# Fitting a nanobody to a MoaD/ThiS family protein

A phenylalanine near the start of the chain was the landmark of this site, an aromatic ring on a strand with polar and charged neighbours. It belonged to the target, a MoaD/ThiS family protein from Bacteroidota. The binder was a nanobody of 122 residues.

Target sequence: MKVQVFAVLKDHFDKEFEVHANISNAQELKNFLIQSRPETKNILNNCRFAVDDEFVEMNFKLKIDDTIAIIPPSSGG

Starting nanobody: DVQLVESGGGSVQAGGSLRLSCAASGRGFTIRFMAWFRQAPGKEREFVVAITGKSGSASYADSVKGRFTISVDNAKDTVYLQMNSLKPEDTAVYYCAALALREDTGISEDYWGLGTQVTVSS

All structures and changes in binding were computed, and none was measured. Each round applied one or more swaps to the incumbent, the best design up to that point. Numbering runs sequentially along each chain and follows no antibody scheme.

## Round 1: F33N+D110R

When F33N+D110R was assessed, the binder was predicted to underperform the starting design. The swaps replaced a CDR1 ring with a small amide and reversed a charge in CDR3. Neither design could be placed reliably on the target, so contacts offered no explanation, and neither swap could be blamed alone.

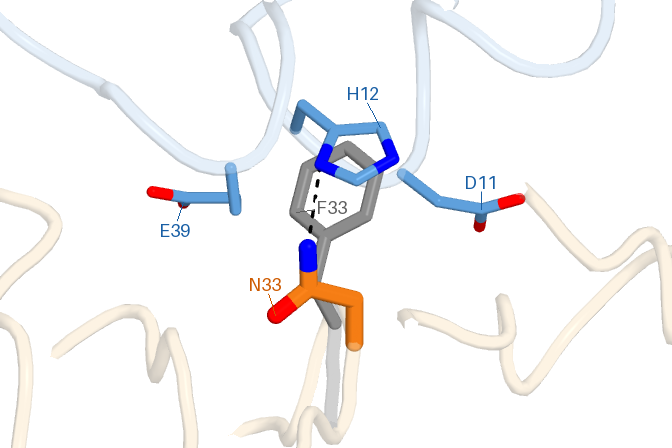
F33N, with the old binder laid onto the new pose, showing the old side chain in gray, the new one in orange and target Asp11, His12 and Glu39 in blue. Dashes in these pictures mark polar contacts in a single prediction; the text goes by what most predictions agree on, which may be fewer bonds.

## Round 2: S59T

With S59T on the binder, predicted affinity roughly matched the incumbent's. This CDR2 swap kept a hydroxyl and added a methyl group. Unlike its parent, the variant had a credible placement, with Thr59 hydrogen-bonded to target Arg48 and resting against both that residue and Phe55. These contacts brought no clear advantage, and the swap was not kept.

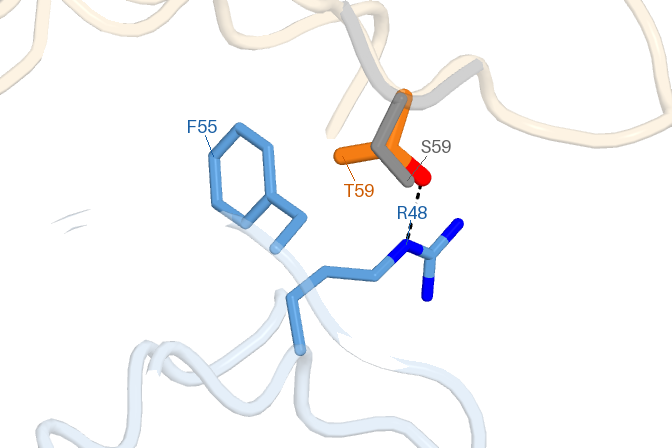
S59T with target Arg48 and Phe55.

## Round 3: A50Y

Taken on its own, A50Y appeared to disfavor predicted binding. It put a bulky phenol where CDR2 had carried only a methyl group. Crowding was a possible cause, but there was no dependable complex in which to check it.

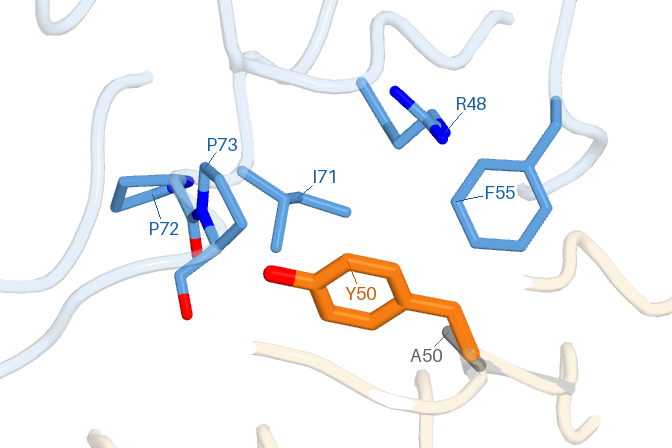
A50Y with target Arg48, Phe55, Ile71, Pro72 and Pro73.

## Round 4: D110F

The D110F variant, built from the incumbent, was predicted to be the weaker binder. CDR3 gave up a carboxylate for a hydrophobic ring. The binding geometry was uncertain before and after, so the loss could not be traced to a contact.

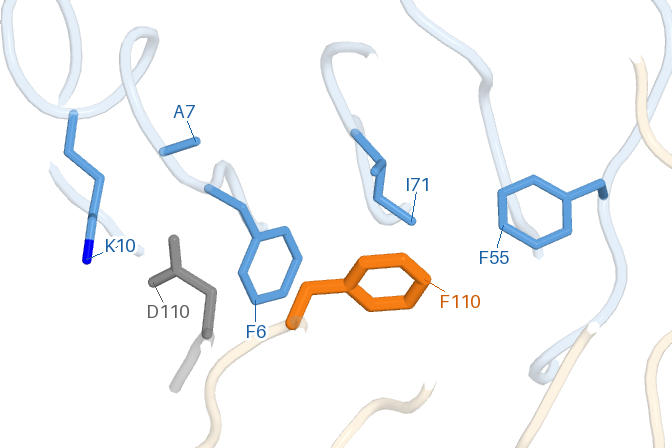
D110F with target Phe6, Ala7, Lys10, Phe55 and Ile71.

## Round 5: F33H

In the F33H variant, the modelled bond with the target was weaker than in the incumbent. Histidine kept a ring in CDR1 but made it smaller and more polar. This hinted at a preference for a nonpolar side chain, though no trustworthy placement backed the inference.

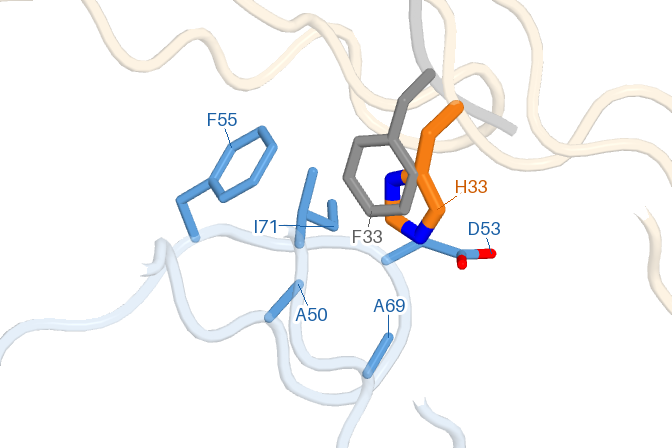
F33H with target Ala50, Asp53, Phe55, Ala69 and Ile71.

## Round 6: S57D

On assessment, S57D fell short of the incumbent in predicted binding. A neutral hydroxyl in CDR2 became a negative charge, and the contacts again could not be resolved. The starting design remained the incumbent.

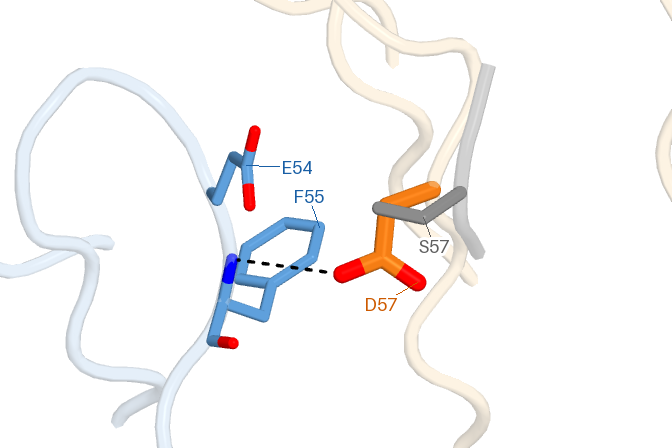
S57D with target Glu54 and Phe55.

## Round 7: T105G

With T105G, predicted affinity rose far above the incumbent's. The nanobody now took up a well-defined position, yet Gly105 in CDR3 made no lasting contact with the target. Glycine allows backbone angles that the branched threonine resists, so it may have let the loop present its other residues better. The variant became the incumbent.

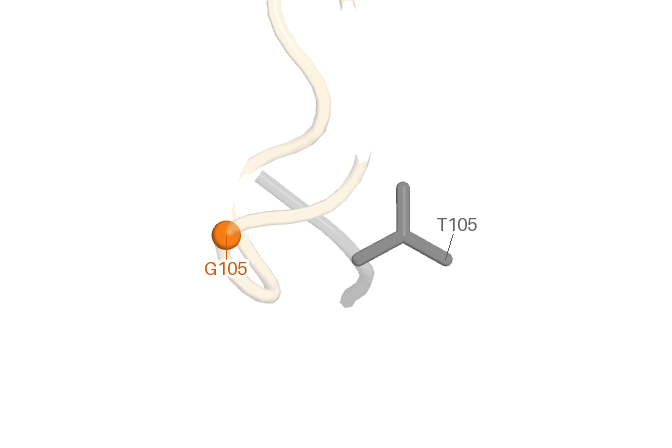
T105G, with the old binder laid onto the new pose and no target residue near enough to draw.

## Round 8: G53K

By itself, G53K appeared to disfavor modelled binding. Gly53 in CDR2 had grazed target Asp53, whereas the lysine found no steady partner. Elsewhere, binder Arg32 gained a salt bridge to Asp53 but lost its hydrogen bond to the backbone of target Thr67 and its packing against Thr67 and Ala69. Binder Phe33 picked up contacts with target Ala50 and Phe55. The rearrangement seemed a poor trade, and the swap was dropped.

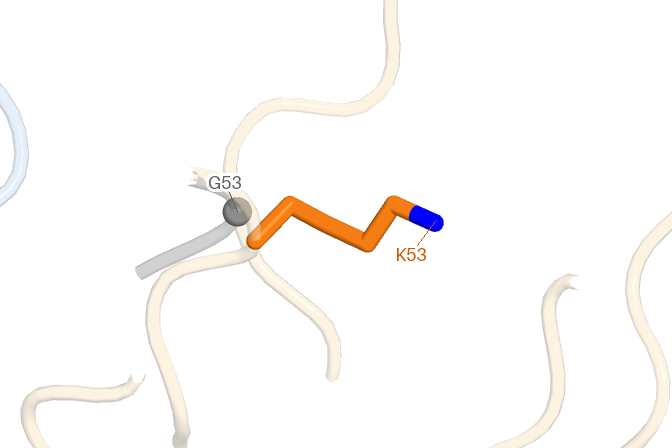
G53K, with no target residue close enough to be shown.

## Round 9: E109K

Built from the incumbent, E109K was the weaker binder in the prediction. Glu109 in CDR3 had lain against target Lys15 and formed a salt bridge with it, while Lys109 held no stable contact. Losing that pairing with nothing in return probably explained the decline, and the glutamate stayed.

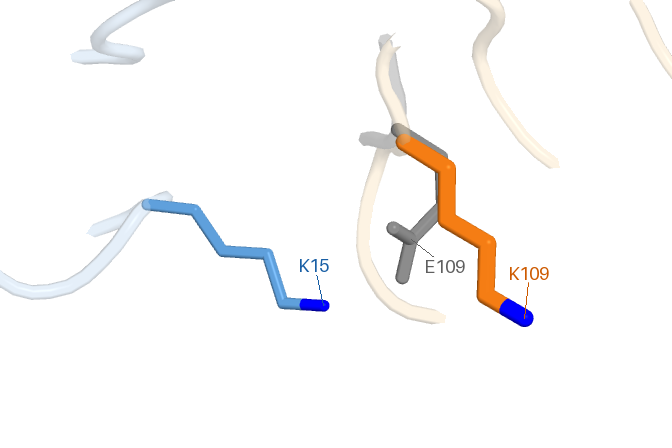
E109K with target Lys15.

## Round 10: R32H

In the R32H variant, the computed hold on the target was weaker than in the incumbent. Arg32 in CDR1 had hydrogen-bonded to target Gln4 and to the backbones of Asp52 and Thr67, while lying against Asp52, Thr67 and Ala69. Histidine only brushed Gln4, Phe6, Asp53 and Ala69, and the binder's framework residues Phe37 and Trp112 lost their packing against target Phe6. The shorter side chain apparently lacked the reach and hydrogen-bond donors to seat the nanobody, so arginine was retained.

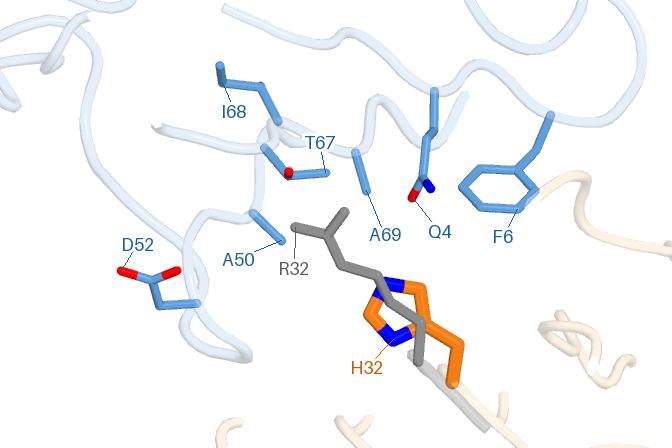
R32H with target Gln4, Phe6, Asp52, Thr67, Ala69 and their neighbours.

## Round 11: F33L

When F33L was assessed, the binder was predicted to outperform the incumbent. Phe33 had rested against target Phe6 and Ile71, and Leu33 kept only the Ile71 contact. A smaller side chain that remained nonpolar may have fitted this hydrophobic patch with less strain, even though it touched less of it. F33L was carried forward alongside T105G.

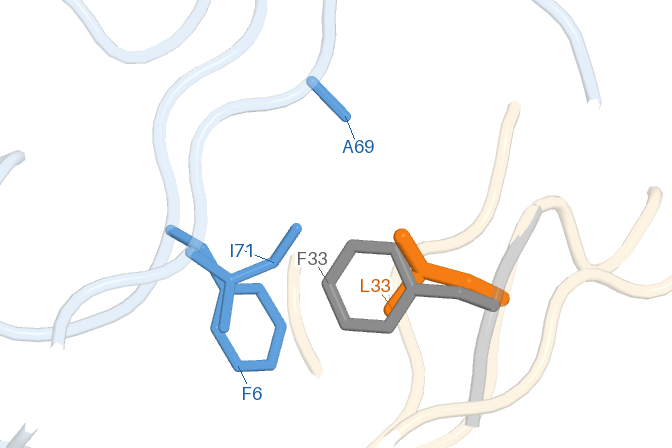
F33L with target Phe6, Ala69 and Ile71.

## Round 12: G53K

With G53K now placed on the Leu33 binder, predicted affinity increased relative to the incumbent. As before, the glycine's faint contact with target Asp53 vanished and the lysine had no steady partner. This time binder Arg32 kept its contacts, and framework Glu44 gained a hydrogen bond to target Ser74.

The parent differed from that of round 8 only at position 33, so the value of this swap depended on that residue. The benefit seemed indirect, and its mechanism was unclear. G53K joined the incumbent.

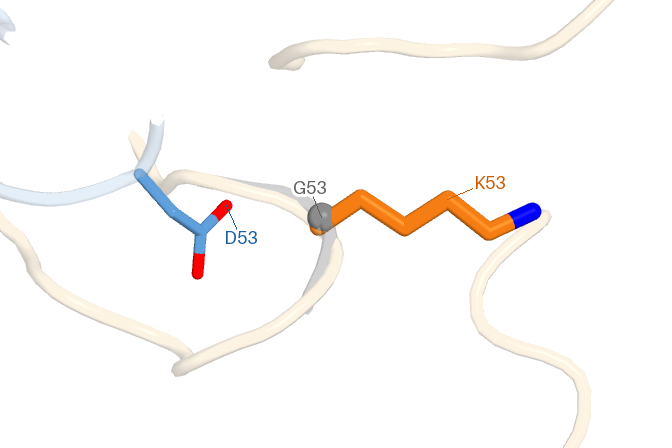
G53K with target Asp53.

## Round 13: K54D

Taken alone, K54D appeared to be neutral for predicted binding. Lys54 in CDR2 had leaned on target Asp53. Aspartate preserved that contact and added a hydrogen bond through its own backbone, but it also brought like charges together. The gain and the repulsion may have cancelled, and Lys54 stayed.

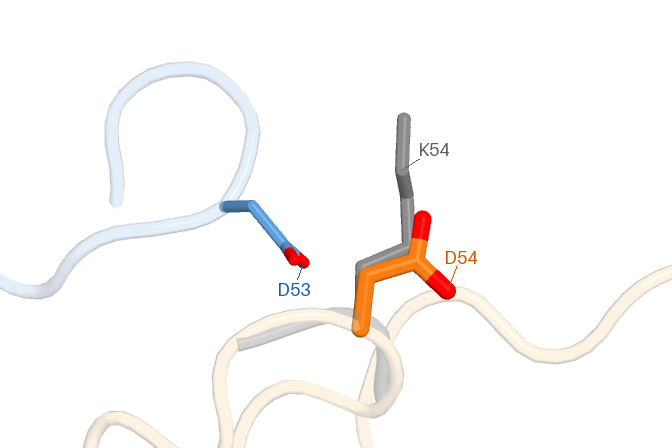
K54D with target Asp53.

## Round 14: A50R

The A50R variant, made from the incumbent, was predicted to be the weaker binder by far. The methyl group of binder Ala50 had sat against target Phe55, and with arginine there the complex could no longer be modelled with confidence. Together with the earlier tyrosine result, this suggested a tight space with little room for a large side chain. The swap was rejected.

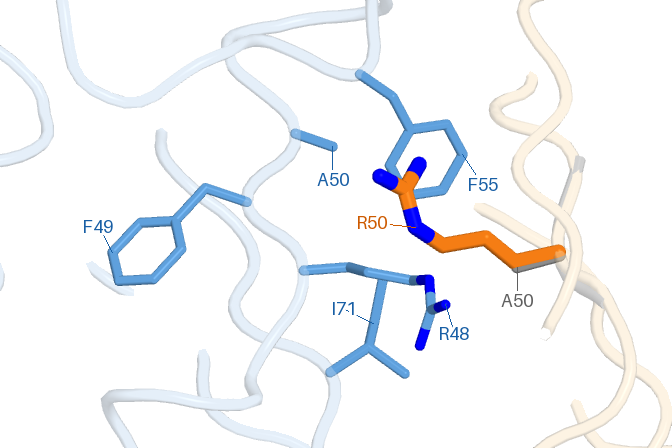
A50R, with the variant laid onto the earlier design's pose, beside target Arg48, Phe49, Ala50, Phe55 and Ile71.

## Round 15: S57G+L101I

In the S57G+L101I variant, the predicted bond with the target was weaker than in the incumbent. Ser57 in CDR2 had nestled against target Glu54 and hydrogen-bonded to it and to the backbone of Phe55, whereas glycine merely skimmed Phe55. In CDR3, both leucine and isoleucine at position 101 made only glancing contact with target Gln4. The missing hydroxyl was the likelier cause, but the swaps were not tested separately. Neither was kept.

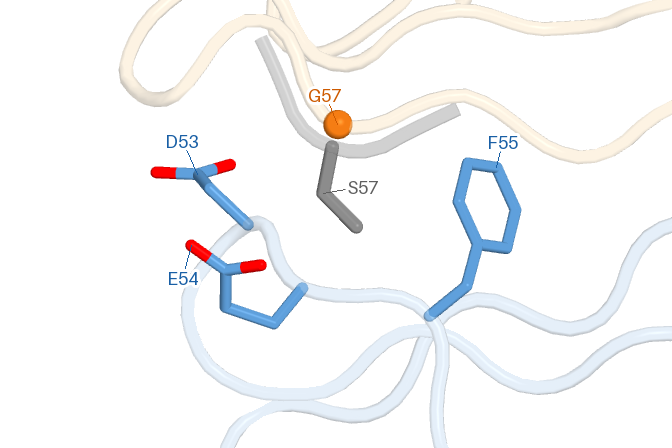
S57G with target Asp53, Glu54 and Phe55.

## Round 16: E109R

On assessment, E109R was predicted to perform much like the incumbent. The salt bridge from Glu109 to target Lys15 gave way to a marginal contact. However, binder Asp110 formed its own bridge to Lys15, and the backbone of binder Ala100 gained a hydrogen bond to target Gln4. Against this, binder Arg32 lost its bond to the backbone of target Ala50 and its contact with Ala69, and binder Ser108 no longer lay against Gln4.

The replacement bridge may explain why this charge reversal was tolerated when E109K, in an earlier background, was not. The incumbent stood.

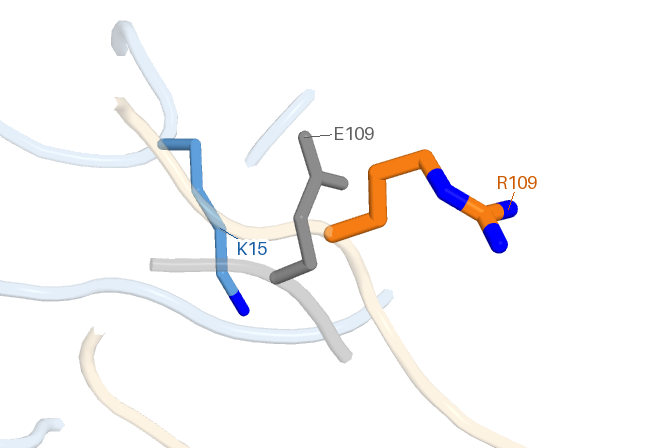
E109R with target Lys15.

## Round 17: I51F+T52V

With I51F+T52V, predicted affinity fell far below the incumbent's. Position 51 in CDR2 scarcely reached target Phe55 with either side chain. Val52 kept the threonine's packing against target Asp53 and Phe55 but had no hydroxyl to bond with the Asp53 backbone. Binder Ser55 and Ser57 also lost their hydrogen bonds to target Glu54.

A new salt bridge from binder Lys54 to Asp53, and packing of Ser55 against the same residue, did not compensate. Disruption of the loop's hydrogen bonds was a plausible cause, although neither swap could be singled out. Both were discarded.

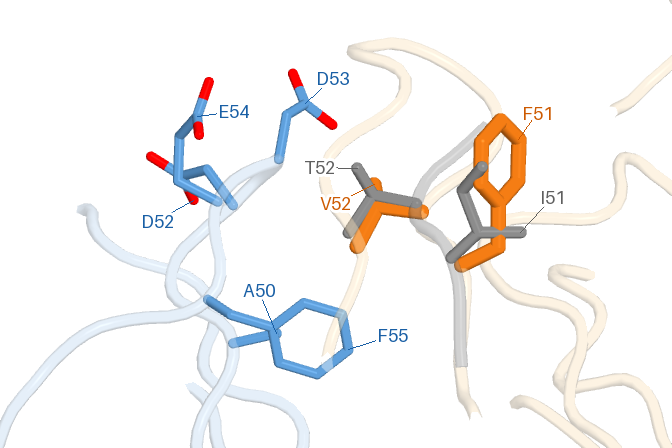
I51F+T52V with target Ala50, Asp52, Asp53, Glu54 and Phe55.

## Round 18: I107L+E109D

Taken as a pair, I107L+E109D appeared to favor predicted binding. In CDR3, Leu107 lay against target Lys15 and Glu16, just as isoleucine had. Asp109 kept the glutamate's packing and salt bridge with Lys15 and added a bridge to target Lys10. The shorter acid may have been better placed to serve both lysines, but a contribution from leucine could not be excluded. Both swaps were kept.

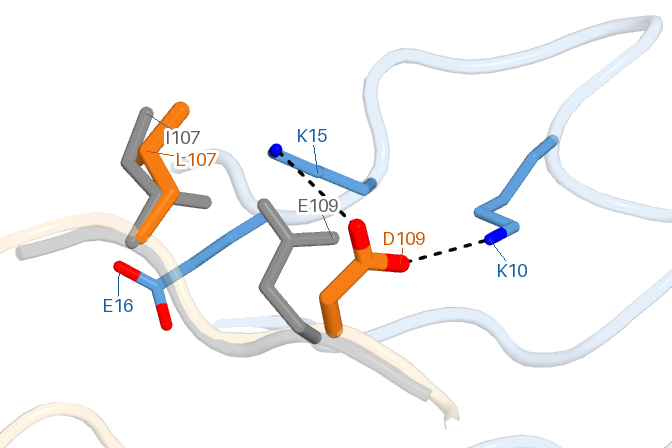
I107L+E109D with target Lys10, Lys15 and Glu16.

## The resulting design: F33L+G53K+T105G+I107L+E109D

The round 18 variant was the best overall. It was predicted to bind far better than the starting nanobody, and its interface was modelled with confidence.

Final sequence: DVQLVESGGGSVQAGGSLRLSCAASGRGFTIRLMAWFRQAPGKEREFVVAITKKSGSASYADSVKGRFTISVDNAKDTVYLQMNSLKPEDTAVYYCAALALREDGGLSDDYWGLGTQVTVSS

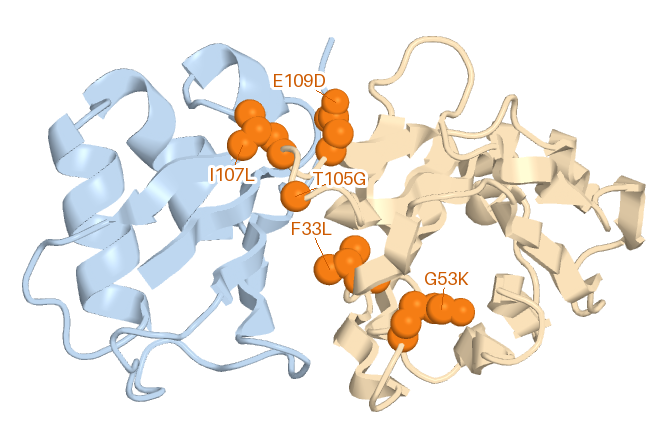
The whole final complex, with the target in pale blue, the binder in pale orange and the side chains that differ from the start as orange spheres.

## What this target wanted from a binder

The predictions favored nonpolar cover for the target's hydrophobic strand residues. Target Phe6 was surrounded by binder Phe37, Leu99 and Trp112, along with Ala97 and Asp110, while target Ile71 met binder Leu33 and Phe47. Leucine did best at position 33, and the small Ala50 suited the space beside target Phe55. Framework Glu44, Arg45 and Phe47 also hydrogen-bonded to the target's tail, from Pro73 to Ser75, although no swap tested the framework.

Around this core, the models favored well-matched polar groups. Binder position 32 did better with arginine, whose long side chain reached target Gln4 and the nearby backbone. Small hydroxyl residues at binder positions 52, 55 and 57 bonded to the target's Asp53 to Phe55 stretch, and either serine or threonine at 59 reached target Arg48. Aspartates at binder positions 109 and 110 complemented target Lys10 and Lys15.

Two favored residues made no steady contact. Binder Gly105 gave the largest predicted gain, and Lys53 helped only once Leu33 was present, so a rejected swap could merit another try after the design had changed.

The predictions argued against bulk at binder position 50, histidine at 32, polar residues at 33 and designs that stripped hydroxyls from CDR2. They also disfavored giving up a CDR3 acid, except where another took over its salt bridge.